The target is an anti-sigma factor antagonist from Actinocatenispora.

Target sequence: MSRPTFELARADRDELAVLTVSGDIDVDTAWRLREELTTALAERDAVVEMSGVDFLDSTGLGVLVAGYQQGRNSGHRLAIAAAPRRVLDILELTQLTTIFNLYPDLDEAIEALLGSASSAG

Starting minibinder sequence: LFKKHFSRGTRREIEELIERIKRVLARKGIAFEDFKEAIELVVNNSPPDEVLAKLRKMAEALERMR

The two are predicted to dock like this:
């Protein structure tokens, strides 16, 4: 029997920040995602890869929504890649599916953001 | 705040649901300003006859979440 362990890593691809998160995103862990999202979205578009996420509570949802808003304020986009069913269910129940830029996998999210990026500011 | 026009009764129900959402966000330490634009998009981009149900679902889901 394995117990999920929260993990968060950043590995940029070109001008995109790529944040890979796994485990539980909750009151004990969400602050770590908030810090990385805040740092990344101040500078560039970001993708959060969520395939390894086991749980998302209201604190974690709040971090994602705050990241979306920060991106809009700073002129950068937030994409969510590979959200598992349990995360998608929460987004559907809270009516946020259409708000986030959701992609089925990381490559598709990266392609979408790089394909629509503009160097003209 | 809203681009669409609603009947007075529907507008009142929308406002009550938004206040309900504000209260649950406050209890959870989530800034309403972070959700405000998302709520506006739900109201403005949904078919008018689905707006109340969607806001009610949002409020209920937030209330049930840990």
């Amino acid at each position: 029997m394995s117990r999920p362990t929260f993990e968060l890593a950043r590995a940029d691809r070109d001008e995109l920040a790529v944040l890979t998160v796994s485990g539980d995103i909750d009151v004990d862990t969400a602050w770590r995602l908030r810090e990385e999202l805040t740092t990344a979205l101040a500078e560039r578009d970001a993708v959060v890869e969520m395939s390894g996420v086991d749980f998302l509570d209201s604190t974690g949802l709040g971090v994602l929504v705050a990241g979306y808003q920060q991106g809009r304020n700073s002129g950068h986009r937030l994409a969510i890649a590979a959200a598992p069913r349990r995360v998608l269910d929460i987004l559907e129940l809270t009516q946020l599916t259409t708000i986030f830029n959701l992609y089925p996998d990381l490559d598709e999210a990266i392609e979408a953001l790089l394909g629509s990026a503009s160097s003209a500011g | 705040l809203f681009k669409k026009h609603f009947s007075r009764g529907t507008r009142r129900e929308i406002e009550e649901l938004i206040e309900r959402i504000k209260r649950v966000l406050a209890r959870k330490g989530i800034a309403f300003e972070d959700f405000k634009e998302a709520i506006e998009l739900v109201v403005n981009n949904s078919p008018p006859d689905e707006v109340l149900a969607k806001l009610r679902k949002m409020a209920e889901a937030l209330e049930r979440m840990r």

All structures and binding outcomes here are computed predictions, not experimental measurements.

## Candidate 1: F35A

Is the F35A version a better binder than the starting design?

Result: No, it is predicted to be far poorer. Phe35, on the binder's second helix, rests against the target's hydrophobic Leu61, Val65 and Leu96. With alanine, no reliable binding pose emerges, suggesting that a methyl group is too small to cover this patch.

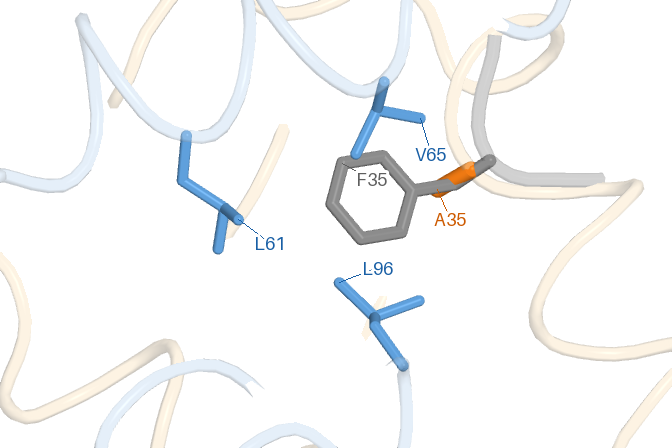
F35A laid onto the earlier pose near target Leu61, Val65 and Leu96, with the old side chain gray, the new one orange and target residues blue. Each close-up shows one of several predicted models, with close polar atoms joined by dashes; the text counts only contacts that most of the models share.

## Candidate 2: F35E

Does F35E hurt binding?

Result: Yes, predicted binding falls sharply. Again the binder cannot be placed with confidence. Glutamate is longer than alanine, but its charge probably suits the nonpolar patch poorly.

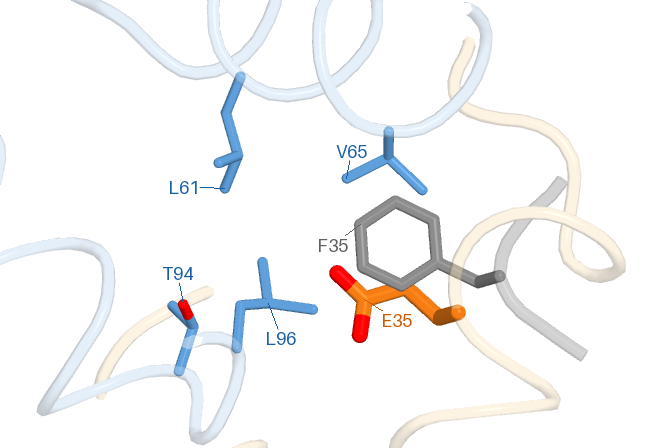
F35E beside target Leu61, Val65, Thr94 and Leu96.

## Candidate 3: I30A

What consequence does I30A have for binding?

Result: Modelled binding becomes much weaker. Ile30, in the loop between the binder's first two helices, lies against target Ser58 and Gly62. Alanine keeps no lasting contact, and the pose changes. Glycine leaves room on a helix surface, and the branched isoleucine may steady the binder by filling it.

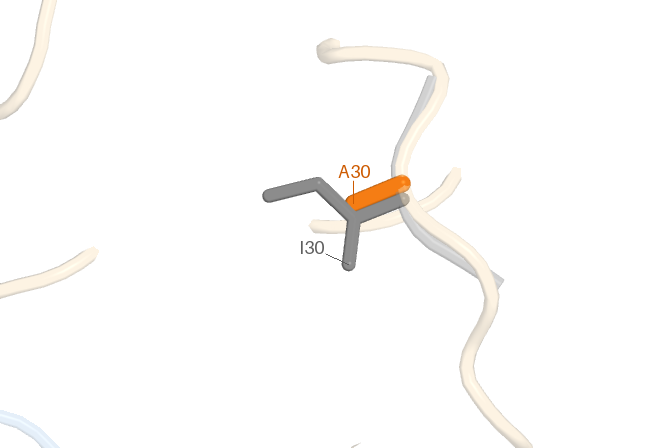
I30A, with the old binder laid onto the new pose and no target residue close enough to draw.

## Candidate 4: S46N

Tighter or looser binding after S46N?

Result: Tighter, by prediction. Neither serine nor asparagine at this binder loop position touches the target consistently. Elsewhere, the backbone of binder Asp34 gains a hydrogen bond to target Gln69. The benefit may be indirect, though the contacts do not show how. S46N is carried forward in the running best.

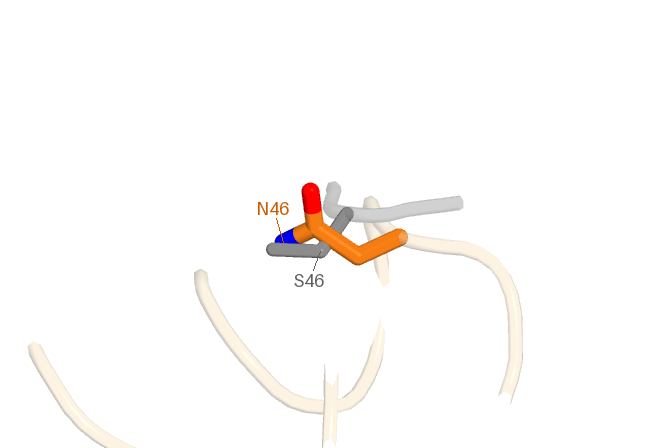
S46N, with the old binder laid onto the new pose and no target residue nearby.

## Candidate 5: A38K

Is A38K a good idea or a bad idea for binding?

Result: A bad idea; computed binding drops steeply. Ala38, on the binder's second helix, sits against target Ile99. Lysine reaches Gln95 and Leu96 as well, and hydrogen bonds to target Thr98 and the Gln95 backbone. However, binder Asp34 loses its hold on target Gln69, and binder Glu37 leaves Ile99. The longer side chain may displace its own helix.

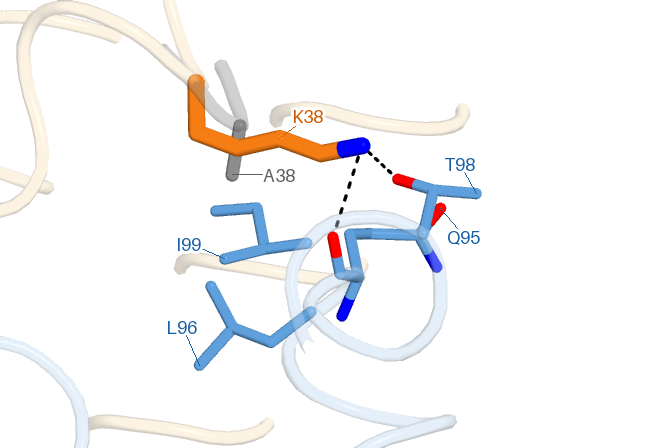
A38K among target Gln95, Leu96, Thr98 and Ile99.

## Candidate 6: K22P

Is the K22P version a better binder than the running best?

Result: No, it is expected to be much poorer. Position 22, in the binder's first helix, has no stable target contact before or after. Yet binder Asp34 and Glu37 lose touch with target Gln69 and Ile99, respectively. Proline interrupts helical hydrogen bonding, so it plausibly distorts the fold behind the interface.

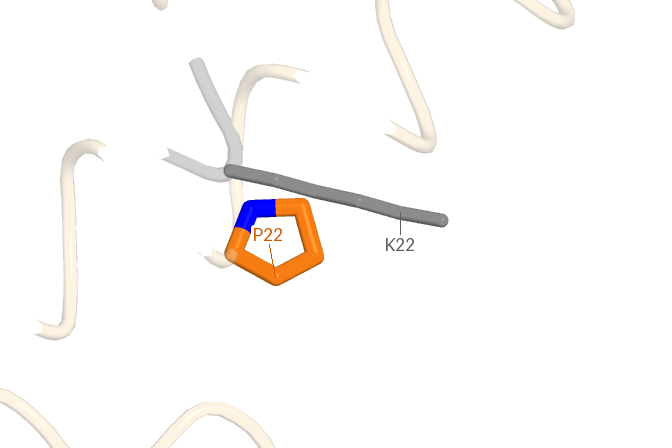
K22P, with no target residue close enough to draw.

## Candidate 7: A38Y

Does A38Y hurt binding?

Result: Yes, predicted binding suffers greatly. Tyrosine keeps the contact with target Ile99, adds Leu96 and hydrogen bonds to the Gln95 backbone. Other contacts also appear, but binder Ile30 leaves target Gly62, and binder Asp34 loses target Val65 and its bond to Gln69. Taken with lysine, this suggests that position 38 has little room for bulk.

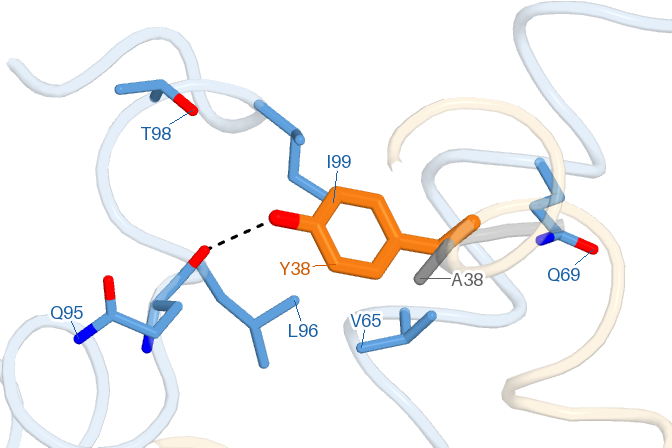
A38Y near target Gln95, Leu96 and Ile99, with the old binder laid onto the new pose.

## Candidate 8: M58D

What does M58D do to binding?

Result: Computed binding becomes far weaker. Met58, on the binder's third helix, nestles against target Thr94 and Gln95. With aspartate there is no dependable pose. A short, charged side chain probably cannot replace methionine's flexible nonpolar packing, and it is costly to bury.

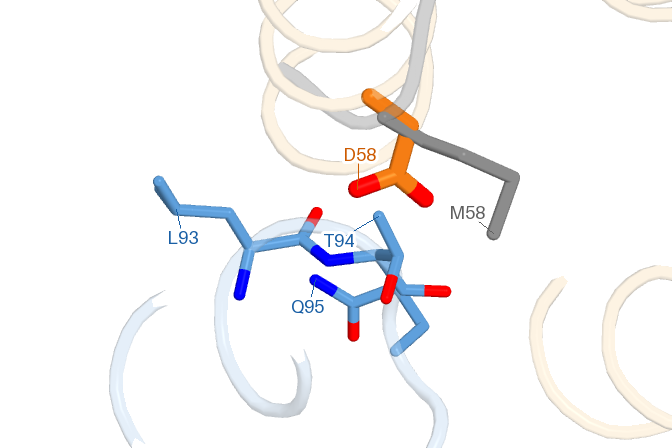
M58D laid onto the earlier pose beside target Leu93, Thr94 and Gln95.

## Candidate 9: V42D

Tighter or looser binding after V42D?

Result: Looser, as modelled. Both valine and aspartate touch target Gln95 from the binder's second helix. Around them, binder Ala38 trades target Ile99 for Gln95, and binder Asp34 loses target Ala66. Aspartate is charged and a poor helix former, so it may unsettle this stretch.

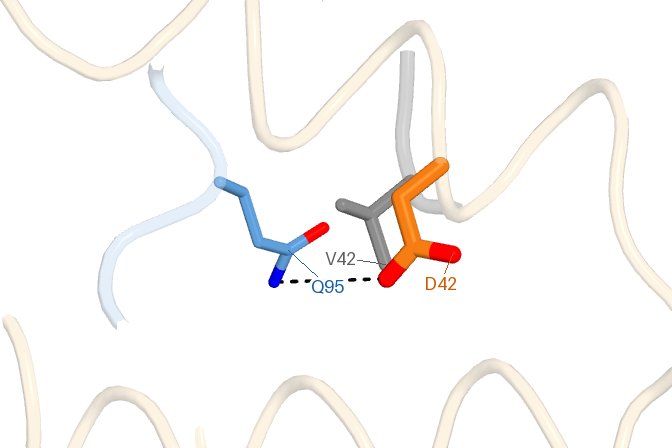
V42D beside target Gln95.

## Candidate 10: L41K

Is L41K a good idea or a bad idea for binding?

Result: A good idea; predicted affinity rises. Leu41, on the binder's second helix, only grazes target Thr98 and Ile99. Lysine lies against both and hydrogen bonds to the Thr98 backbone, while binder Phe35 gains contact with target Thr94. A long hydrocarbon stem with a polar tip seems to suit this spot. L41K joins S46N in the running best.

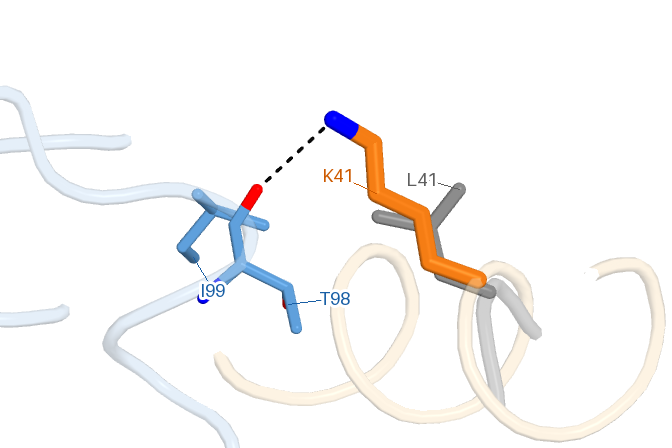
L41K beside target Thr98 and Ile99.

## Candidate 11: K57D

Is the K57D version a better binder than the running best?

Result: No, they are predicted to be on par. On the binder's third helix, lysine and aspartate alike merely brush target Leu93, which may be why reversing the charge matters so little. The mutation is not kept.

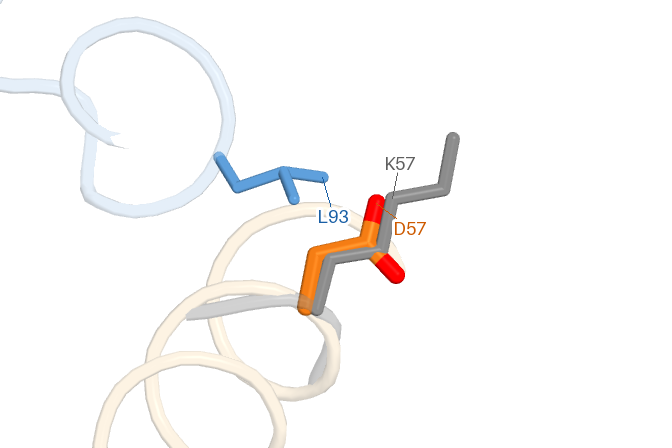
K57D near target Leu93.

## Candidate 12: D34K

Does D34K hurt binding?

Result: Yes, modelled binding weakens greatly. Asp34, on the binder's second helix, fits against target Val65, Ala66 and Gln69, with its backbone bonded to Gln69. Lysine only skims Val65 and Gln69, and binder Phe35, Lys41 and Arg66 also lose some packing. Its length, its opposite charge or both could be responsible.

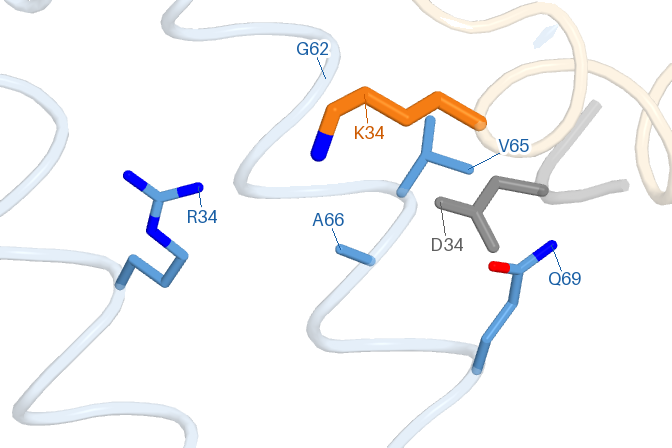
D34K with the target's Arg34, Gly62, Val65, Ala66 and Gln69.

## Candidate 13: M65Q

What consequence does M65Q have for binding?

Result: Predicted binding becomes weaker. Met65, in the binder's tail, contacts target Asp57, Ser58, Leu61 and Ile90. Glutamine adds a hydrogen bond to the target's Leu56 backbone but gives up Leu61. Binder Phe35 also leaves target Thr94, and the bond between the backbones of binder Arg66 and target Ser58 disappears. The polar amide apparently cannot repay the lost hydrophobic packing.

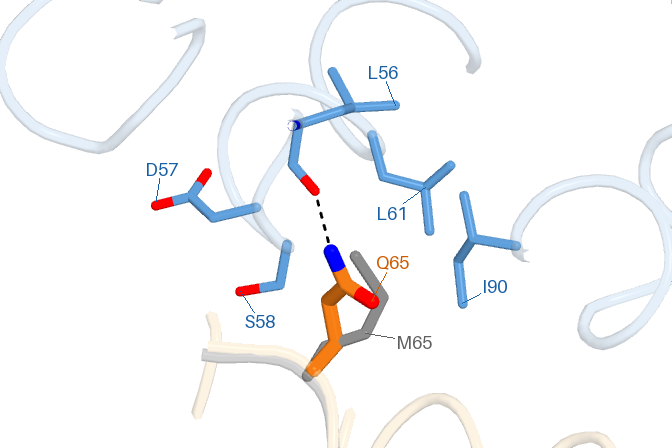
M65Q among target Leu56, Asp57, Ser58, Leu61 and Ile90.

## Candidate 14: E37F

Tighter or looser binding after E37F?

Result: Looser, by prediction. Glu37, on the binder's second helix, forms a salt bridge with target Arg72 and hydrogen bonds to Tyr68 and Gln69. Phenylalanine touches these residues but cannot make those bonds, which likely explains the decline. Binder Asp34 also loses its bond to Gln69.

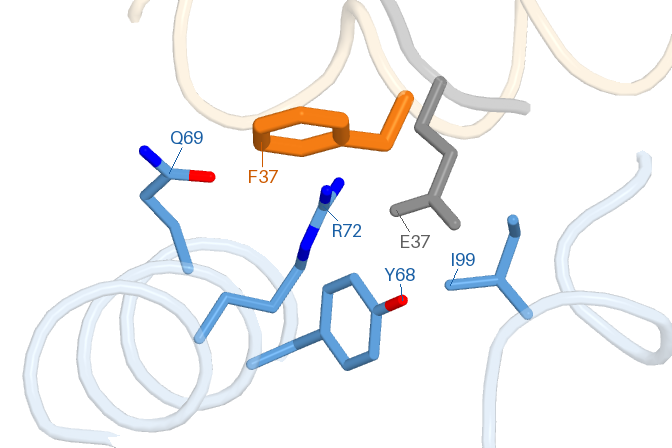
E37F beside target Tyr68, Gln69, Arg72 and Ile99.

## Candidate 15: F35E

With S46N and L41K in place, is F35E a good idea or a bad idea?

Result: A bad idea; computed binding again drops sharply. In the running best, Phe35 covers target Val65, Thr94 and Leu96, whereas glutamate holds no persistent contact. Binder Phe32 moves onto Val65 and Leu96, and binder Asp34 swaps earlier contacts for a salt bridge with target Arg72. This rearrangement does not appear to compensate.

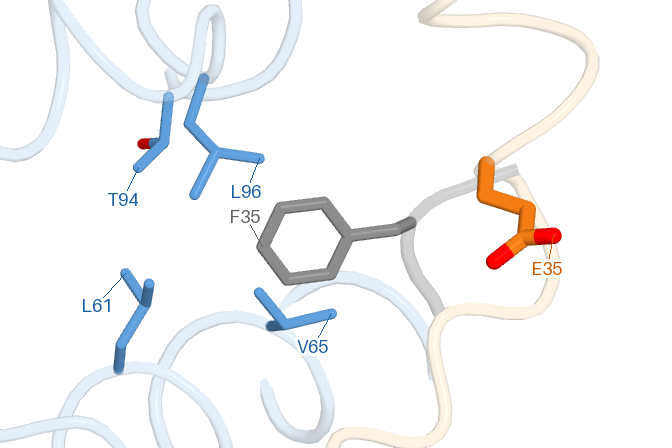
F35E near target Leu61, Val65, Thr94 and Leu96.

## Candidate 16: E37R

Is the E37R version a better binder than the running best?

Result: No, it is predicted to be poorer. Arginine still touches target Tyr68 and Ile99, but it puts a positive charge near Arg72, probably turning glutamate's attraction into repulsion. Glutamate's hydrogen bonds are gone, as is the one from binder Asp34 to target Gln69.

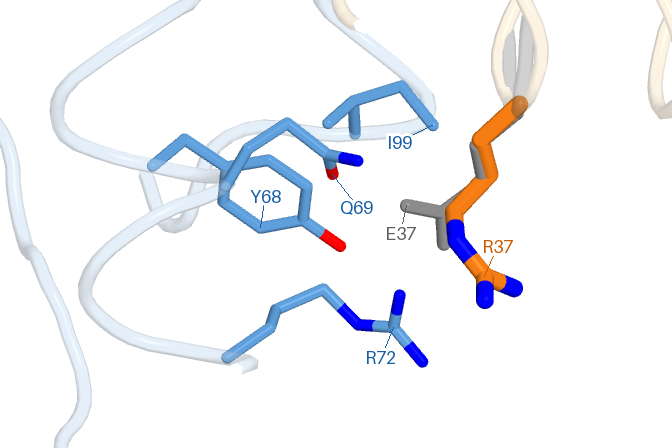
E37R beside target Tyr68, Gln69, Arg72 and Ile99.

## What this target wants

The best design overall carries S46N and L41K, and is predicted to bind far better than the starting design, with a confidently modelled interface.

Final sequence: LFKKHFSRGTRREIEELIERIKRVLARKGIAFEDFKEAIEKVVNNNPPDEVLAKLRKMAEALERMR

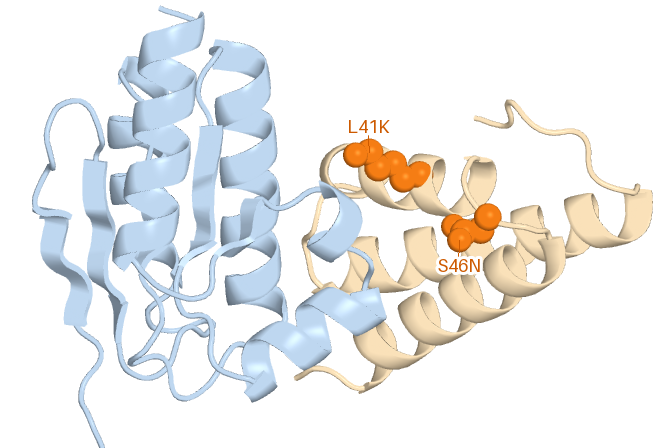
The final complex, with the target pale blue, the binder pale orange and the mutated side chains, Lys41 and Asn46, as orange spheres.

The predictions favor a hydrophobic center: an aromatic ring at binder position 35 over target Val65, Thr94 and Leu96. Sizeable nonpolar side chains support it, with binder Ile30 at target Ser58 and Gly62, binder Met58 at target Thr94 and Gln95, and binder Met65 at target Leu61 and Ile90.

Along the binder's second helix, they favor aspartate at 34 near target Gln69, an acid at 37 facing target Arg72, a small residue at 38, lysine at 41 reaching the target's Thr98 backbone, and valine over aspartate at 42. Asparagine is preferred to serine at binder position 46 despite having no steady contact, while position 57 accepts either lysine or aspartate.

They disfavor shrinking the binder's nonpolar anchors or making them polar, adding bulk at 38, placing positive side chains at 34 or 37, and putting proline in the first helix. A new hydrogen bond is no guarantee of better predicted binding when existing contacts are lost along the way.